# Tuning an antibody Fv against a four helix bundle protein

The target is a bacterial four helix bundle protein.

Target sequence: MNENSIKNFYDLGAWKKGHQLIIKIYQITERFPKEEVFGITSQLRRASSSVTANMAEGFARYHYNDKIRFYYQARGSVAEVQNFLLLARDLKLIDKESCQQLGETSKDVEKLINGLIRSIEKQK

Starting Fv, numbered sequentially along each chain: VH: QVQLVQSGAEVKKPGSSVKVSCKASGGTSDRYIISWVRQAPGQGLEYLGWIAPELGEIKYNEKFKGRVTITADKSTSTAYMELSSLRSEDTAVYYCARDEVDESGYVTIGVYWGQGTMVTVSS VL: DVVMTQSPLSLPVTLGQPASISCRSSQSLLYSNGNNYLYWFQQRPGQSPRRLIYKASNRASGVPDRFSGSGSGTDFTLKISRVEAEDVGVYYCMQTLRQIVTFGQGTKLEIK

Folding the sequences together gives this model.
């Protein structure tokens, strides 16, 4: 397989890293008490899922102006994940180390999304 | 006040399936959890799993993974639990229970309980 | 899995006397946020379970003040200050620390 061939949204490095973030968020929120199911559990899971959903939609759009809007939305969803991770830490639902590790992963996703945005800007 | 009314008693043969319903009346909120709990004759309570219909979230006790299916019909305020490949040790009273969600999103567990449904598995 | 262990399993009590039921968990139910995720339920003969205590020590609405819960971490106690005839039934502790809930074995309270 050609490693540089981008044919599907799941070939994107940003998508792959974002997908890893979602899996980690689901894993850590499994440990949250049942009382949080409609609280921070659902908020973290929704926000993280939106990251890759927006990448997939942006990938499927034909026009570069449409693509970049969805990639901006994906980056916004990363910021929302970062916000809820800080809240979960300050509410003591996760420890400082877990918050830091997930925060680092989210920053890697953000950087890769910025790369997608720059790539689209060059083609306009 | 919410009332939970379950379907009637069932007698089933080993290897078959059973589907128990739990209909809620009197509730106004779409935010809730329906949990399923069973109690074999003379035994304690055993948890099967839960559904949060508004979130599309379902969670199963791993002991029953692959045999239990929990669903909900929001339009009728009815939750369902289906247990397949029935064995004699599945003979039990099956309860649904409703957890309430407050304005802040905090879940209060086990607020309302159905009357129970006796499922008897015998040849 | 969080294993919940109750003692005693059978509790004969003289009418009007106090009763005490113990619940022990295999893991601490005291979460990092300071909450103990432990509930007590009552099941009267022929009836569905009824919530008594939530978060270890808080009485549910409509529960008489003769019922009290205490404890933290792995050890919890339900007390009835003065047992009445209507208190006959089985009492269960339950943890919500995990999304998969587990119950203790139950304690059958009887009037002797």
């Amino acid at each position: 397989m050609n490693e540089n061939s981008i044919k599907n949204f799941y070939d994107l490095g940003a998508w792959k890293k974002g997908h890893q973030l979602i899996i980690k968020i689901y894993q850590i929120t499994e440990r949250f008490p049942k009382e949080e199911v409609f609280g921070i559990t659902s908020q973290l899971r929704r926000a993280s899922s939106s990251v890759t959903a927006n990448m997939a939609e942006g990938f499927a759009r034909y026009h570069y102006n449409d693509k970049i809007r969805f990639y901006y939305q994906a980056r916004g969803s990363v910021a929302e994940v970062q916000n809820f991770l800080l809240l979960a830490r300050d509410l003591k639902l996760i420890d400082k180390e877990s918050c830091q590790q997930l925060g680092e992963t989210s920053k890697d996703v953000e950087k890769l999304i910025n790369g997608l945005i720059r790539s689209i800007e060059k083609q306009k | 006040q919410v009332q939970l009314v379950q379907s009637g008693a069932e007698v089933k043969k080993p290897g078959s399936s059973v589907k128990v319903s739990c209909k809620a009346s009197g509730g106004t909120s779409d935010r809730y959890i329906i949990s399923w709990v069973r109690q074999a004759p003379g035994q304690g309570l055993e948890y099967l799993g839960w559904i949060a219909p508004e979130l599309g979230e379902i969670k199963y006790n791993e002991k029953f993974k692959g045999r239990v299916t929990i669903t909900a019909d929001k339009s009728t305020s009815t939750a369902y639990m289906e247990l397949s490949s029935l064995r004699s040790e599945d003979t039990a009273v099956y309860y649904c229970a409703r957890d309430e969600v407050d304005e802040s999103g905090y879940v209060t567990i086990g607020v309302y309980w159905g009357q129970g449904t006796m499922v008897t598995v015998s040849s | 899995d969080v294993v919940m262990t109750q003692s005693p399993l059978s509790l004969p009590v003289t009418l009007g006397q106090p009763a005490s039921i113990s619940c022990r968990s295999s893991q601490s139910l005291l979460y990092s946020n300071g909450n103990n995720y432990l509930y007590w339920f009552q099941q009267r003969p022929g009836q569905s379970p009824r919530r008594l205590i939530y978060k270890a020590s808080n009485r549910a609405s409509g529960v008489p003040d003769r019922f009290s819960g205490s404890g933290s971490g792995t050890d919890f106690t339900l007390k009835i200050s003065r047992v009445e005839a209507e208190d006959v039934g089985v009492y269960y502790c339950m943890q919500t620390l995990r999304q998969i809930v587990t119950f203790g074995q139950g304690t059958k309270l009887e009037i002797k």

All structures and outcomes here are computed predictions, and none has been tested experimentally.

## Around target K92 and F38

Suppose VH K59N/VL S32D is introduced into the starting design. What happens to binding?

Result: Predicted binding stays put, so the starting design remains the current lead. VH N59 gives up the salt bridge to target E30. VL D32 still touches target K92, but the hydrogen bonds from VL S32 and Y31 to the target backbone disappear. These polar contacts may be individually modest.

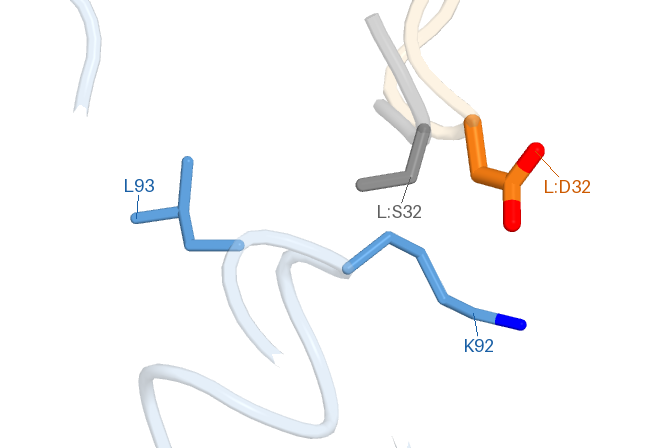
VL S32D beside target K92 and L93, with the old side chain gray, the new one orange and target residues blue. Here and below, any dashes link polar atoms that lie close in one sampled model; the discussion ignores those that don't recur across predictions.

Would VH A52G/VL S32V bind any differently from the current lead?

Result: No, essentially no differently in the prediction, and the lead stands. Glycine nearly loses touch with target F38, but VH W50, P53 and E57 move against that ring, possibly compensating. VL V32 trades a hydrogen bond for packing against target K92 and L93.

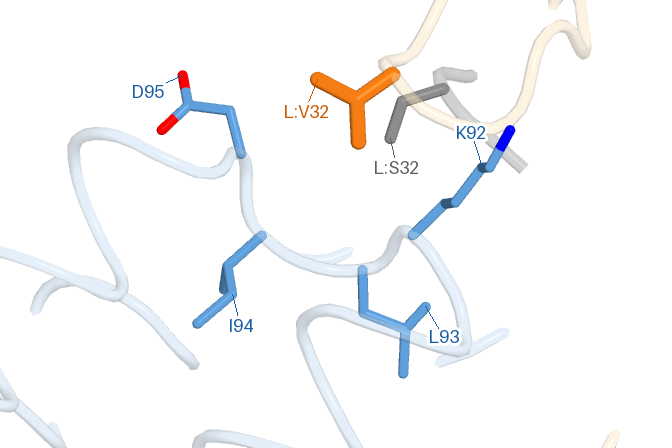
VL S32V near target K92, L93, I94 and D95.

Would VH Y106G/V107I disrupt binding?

Result: Yes, predicted binding weakens, and the mutant is dropped. Glycine removes the ring that rested on target E35. VH I107 still reaches target E35 and F38 and adds V37, but lacks valine's backbone hydrogen bond to E35. Either loss could be responsible.

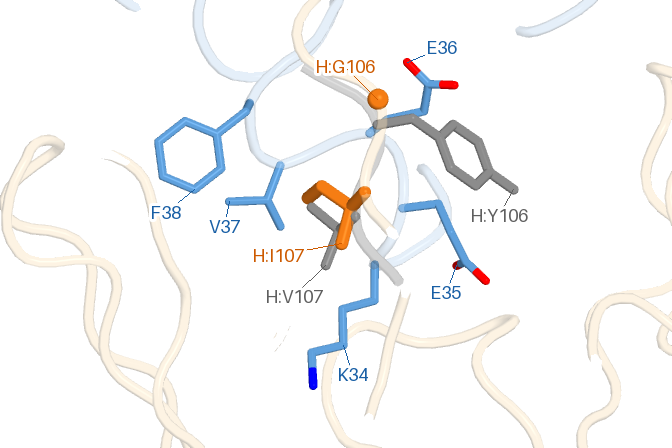
VH Y106G/V107I along target K34 to F38.

Would VL S32I/T96W count as an affinity-maturing change?

Result: No, predicted affinity stays flat, and neither substitution is kept. VL I32 lies against target K92, L93 and I94. VL W96 replaces hydrogen bonds to target K34 and E35 with packing. Target E35 finds new polar partners in VL Y37 and K55, which may offset the loss.

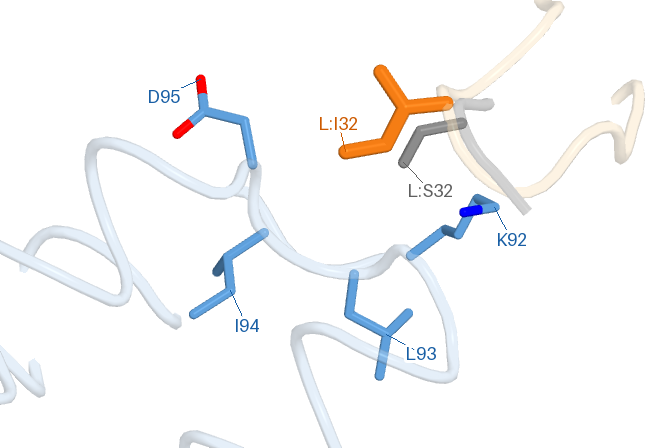
VL S32I near target K92, L93, I94 and D95.

If VH A52M/VL Y39R goes in, what happens to binding?

Result: Predicted binding decreases, so the lead is unchanged. Methionine reaches target V37 as well as F38, and arginine turns a hydrogen bond to target E35 into a salt bridge. However, VH I33 and S35 lose target K34, and VH L55 loses target V37. The longer side chains may unsettle their neighbours.

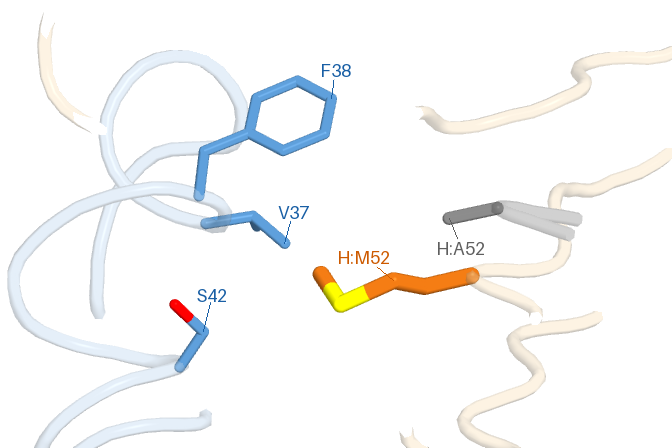
VH A52M beside target V37, F38 and S42.

## The target's charged stretch, K34 to E36

Would VH R31S/I109T change how the current lead binds?

Result: No, modelled binding is about the same, and the lead stays. Serine preserves the contact with target F38. Threonine only grazes target K34, where isoleucine leaned on both K34 and E35, so that packing appears dispensable here.

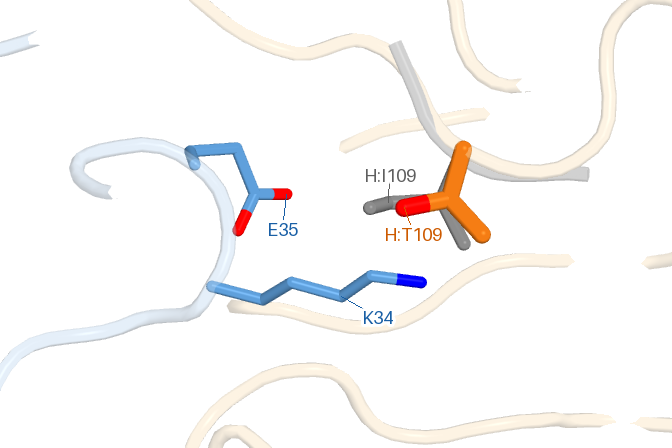
VH I109T beside target K34 and E35.

Would VH Y106K/VL Q99L disrupt binding?

Result: No, it enhances predicted binding, and this mutant becomes the current lead. VH K106 stays against target E35 and adds a salt bridge to E36, a plausible match for adjacent acidic residues. VL L99 exchanges a hydrogen bond to the backbone of target T29 for packing on K34. Target E35 also switches polar partners, from VL Y39 to VL Y37 and K55. Either substitution could supply the gain.

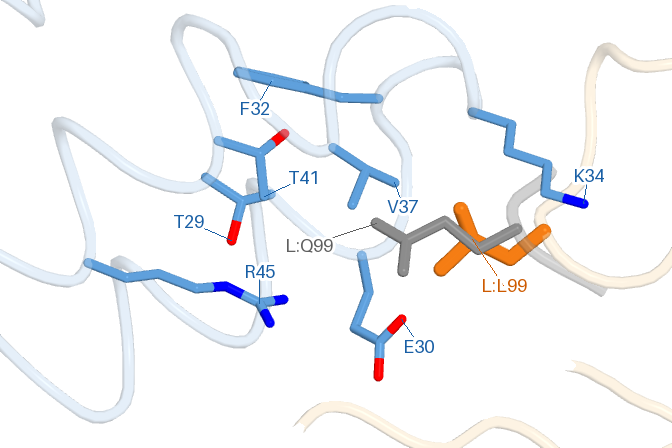
VL Q99L among target T29, E30, F32, K34 and V37.

Would VH D102T/VL L99Q mature affinity?

Result: No, computed affinity stays flat, and the lead keeps VH D102 and VL L99. VH position 102 has no lasting target contact in either form, and the restored glutamine only brushes the target. Losing leucine at no clear cost hints that VH K106 drove the previous gain, though the accompanying substitution leaves this uncertain.

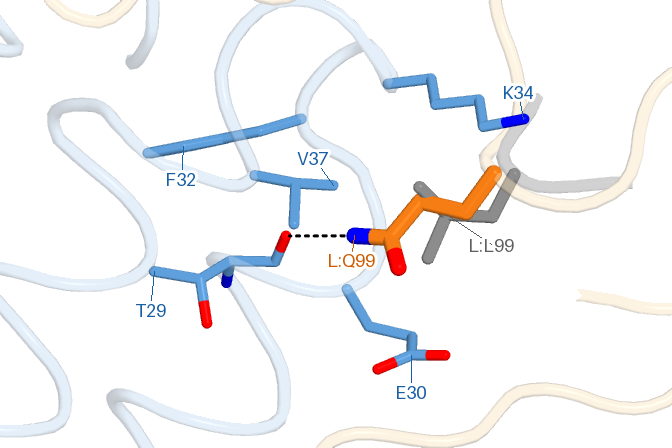
VL L99Q near target T29, E30, F32, K34 and V37.

What happens to binding with VL S32E/K55R?

Result: Binding is predicted to decrease, and the mutant is set aside. VL E32 touches target K92 but loses serine's hydrogen bond and forms no salt bridge. VL R55 retains the bridge to target E35, which loses contacts with VH K106 and VL Y37 while regaining VL Y39. These mixed changes offer no clear explanation.

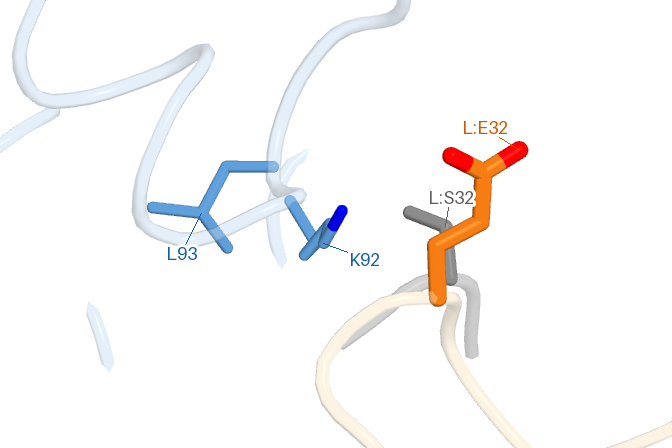
VL S32E beside target K92 and L93.

Would VL T96S/V101D bind any differently from the current lead?

Result: Yes, more strongly in the prediction, making it the current lead. VL V101 had no stable target contact, whereas aspartate forms a salt bridge with target K34, joining VH D99 at that lysine. VL position 96 makes only glancing contact before and after, and VL L99 slips off target K34. The added charge pair is the likeliest explanation, although neither substitution is tried alone.

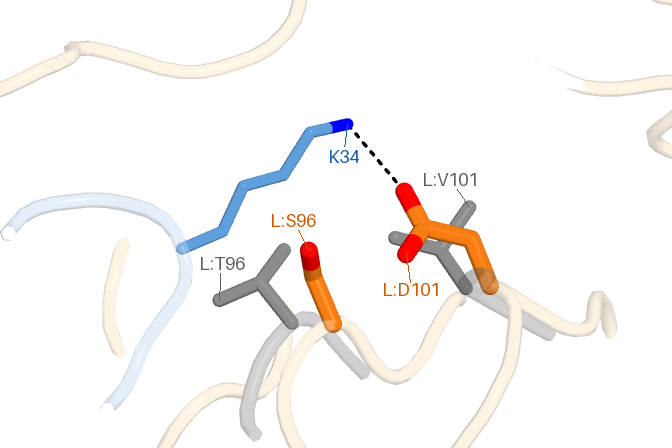
VL T96S/V101D around target K34.

## CDR-L1 over target P33 and L93

Would VL Y31H/N33E disrupt binding?

Result: Yes, modelled binding suffers, and the lead is retained. Histidine still rests on target P33 and L93, but its hydrogen bond moves from the backbone of target L93 to that of target R31. VL E33 touches target K92 and L93 without a salt bridge, and VL Y37 loses its hydrogen bond to target E35. The loop may be seated less well.

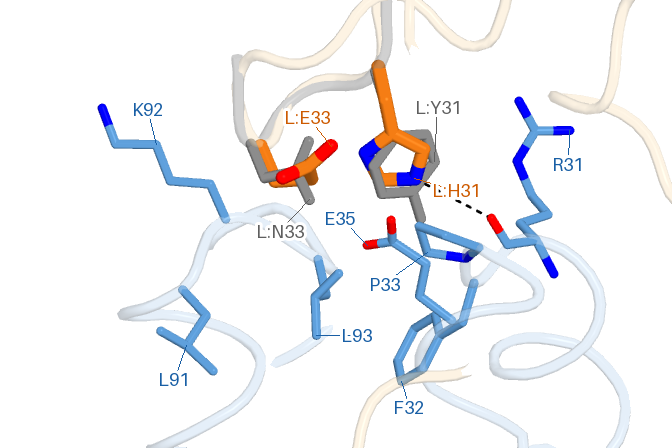
VL Y31H/N33E near target R31, P33, E35, K92 and L93.

Would VH L55N/VL Y31N be an affinity-maturing change?

Result: No, it erodes predicted affinity severely and is discarded. VH L55 covered target V37 and F38, while VL Y31 covered target P33 and L93 and hydrogen-bonded to the L93 backbone. Both asparagines hardly reach the target. Small polar side chains probably leave these two hydrophobic patches poorly covered, though the cost cannot be divided between them.

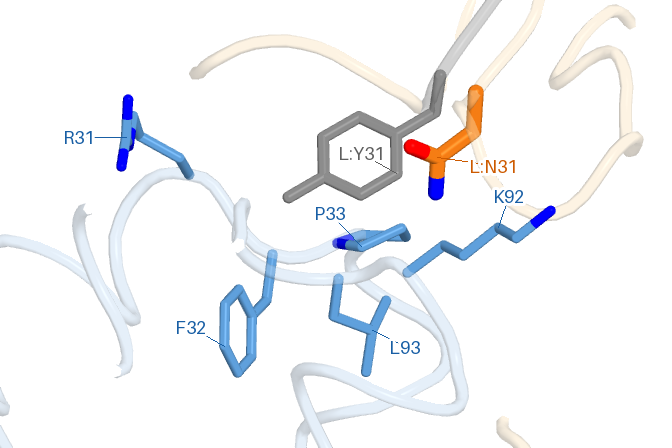
VL Y31N near target R31, F32, P33, K92 and L93.

## CDR-H3 and the light-chain loops

Suppose the current lead receives VH E54L/V107R. What happens to binding?

Result: Predicted binding decreases, and the lead stands. VH L54 gains packing on target F38, but VH R107 loses valine's hold on target E35 and F38, including the backbone hydrogen bond. The salt bridge from VH D99 to target K34 also breaks. Arginine may be too long and polar for this site.

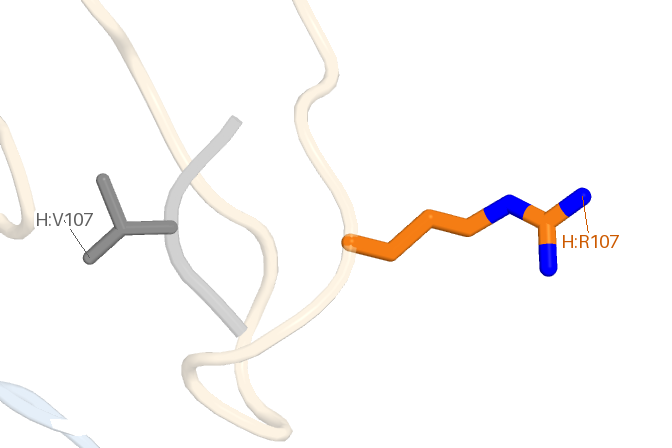
VH V107R, with the old binder laid onto the new pose and no target residue close enough to draw.

Would VL N33Y/Y37G leave the Fv binding any differently?

Result: Yes, more weakly in the prediction, so it is not kept. Glycine removes the ring that lay on target P33 and E35, along with its hydrogen bond to E35. VL Y33 contacts target L91 instead of K92, and VL Y31 and S32 lose their bonds to the target backbone. VL Y37 may help position the whole loop, or the new tyrosine may displace it.

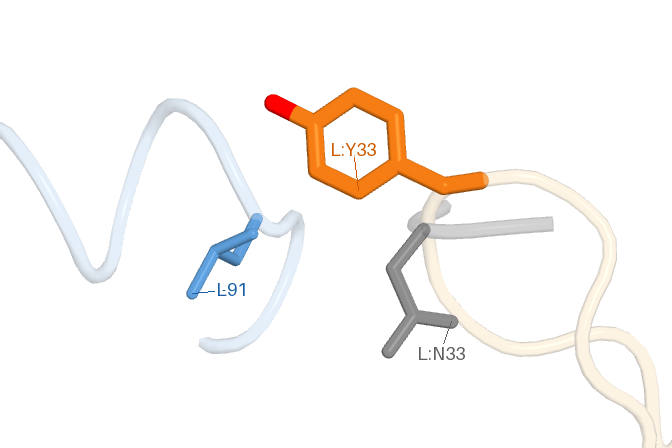
VL N33Y near target L91, with the old binder laid onto the new pose.

Would VH E54F/V107R disrupt binding?

Result: Yes, computed binding weakens, and the lead is unchanged. Neither new side chain settles on the target, and VH D99 again loses target K34. A similar outcome with two different residues at VH position 54 points toward the shared arginine, without isolating it.

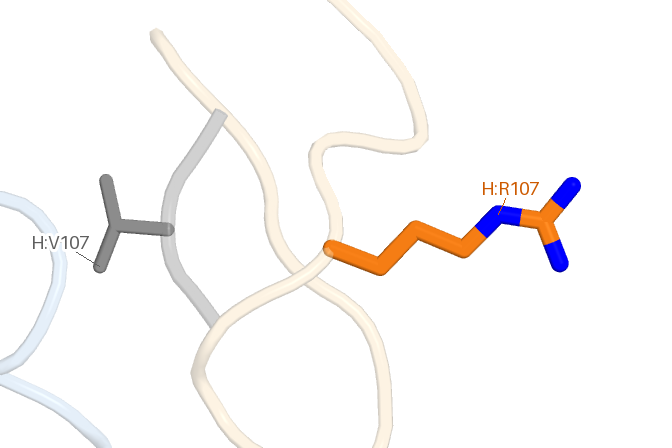
VH V107R in this mutant, with the old binder overlaid on the new pose and no target residue near enough to show.

Would VL S32T/L97F mature affinity?

Result: No, predicted affinity erodes, and the mutant is dropped. Threonine preserves the hydrogen bond to the backbone of target K92, although VL N33 loses its contact there. VL F97 fails to keep leucine's packing on target P33, suggesting that the larger ring fits poorly.

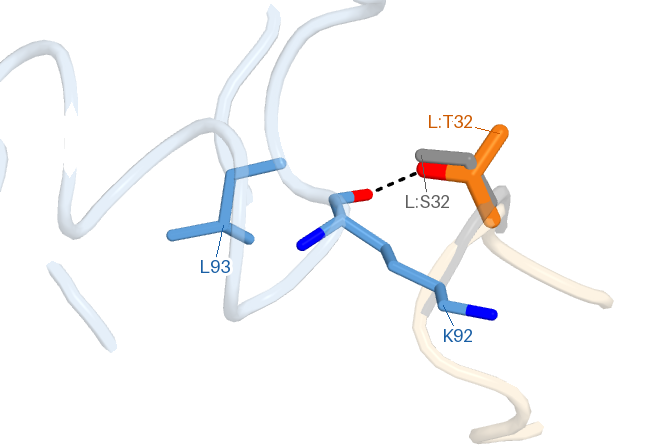
VL S32T beside target K92 and L93.

## The whole interface

The best design overall carries VH Y106K and VL T96S/Q99L/V101D. It is predicted to bind far better than the starting design, with moderate confidence in the modelled interface.

Final sequence: VH: QVQLVQSGAEVKKPGSSVKVSCKASGGTSDRYIISWVRQAPGQGLEYLGWIAPELGEIKYNEKFKGRVTITADKSTSTAYMELSSLRSEDTAVYYCARDEVDESGKVTIGVYWGQGTMVTVSS VL: DVVMTQSPLSLPVTLGQPASISCRSSQSLLYSNGNNYLYWFQQRPGQSPRRLIYKASNRASGVPDRFSGSGSGTDFTLKISRVEAEDVGVYYCMQSLRLIDTFGQGTKLEIK

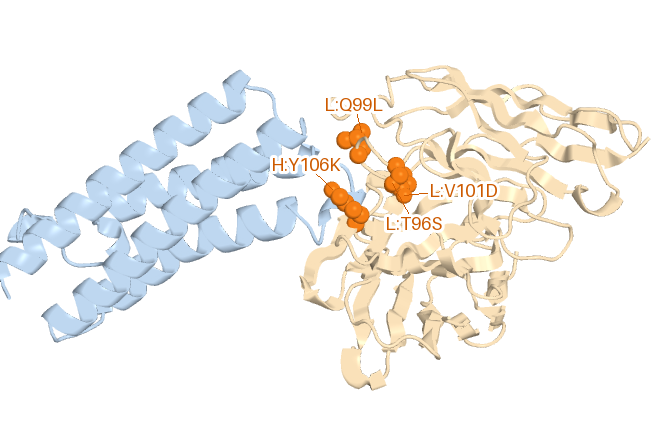
The final complex, with the target pale blue, the binder pale orange and side chains that differ from the start as orange spheres.

The predictions favor complementary charges along target K34 to E36: acidic VH D99 and VL D101 for K34, VL K55 for E35, and VH K106 for E36. They also favor hydrophobic cover on either side. VH I33, W50 and L55 meet the patch at target V37 and F38, while VL Y31, Y37 and L97 surround target P33. A compact valine suits VH position 107, where it keeps a backbone hydrogen bond to target E35.

VH positions 31, 59 and 109 look more forgiving. VL position 32 accepts aspartate, valine or isoleucine without a predicted gain, though mutants carrying glutamate or threonine there fare worse.

Because substitutions come in pairs, the warnings are inferences. The predictions disfavor shrinking the VL Y31 and Y37 rings, making VH L55 polar, enlarging VL L97, and placing arginine near target E35 at VH position 107 or VL positions 39 and 55.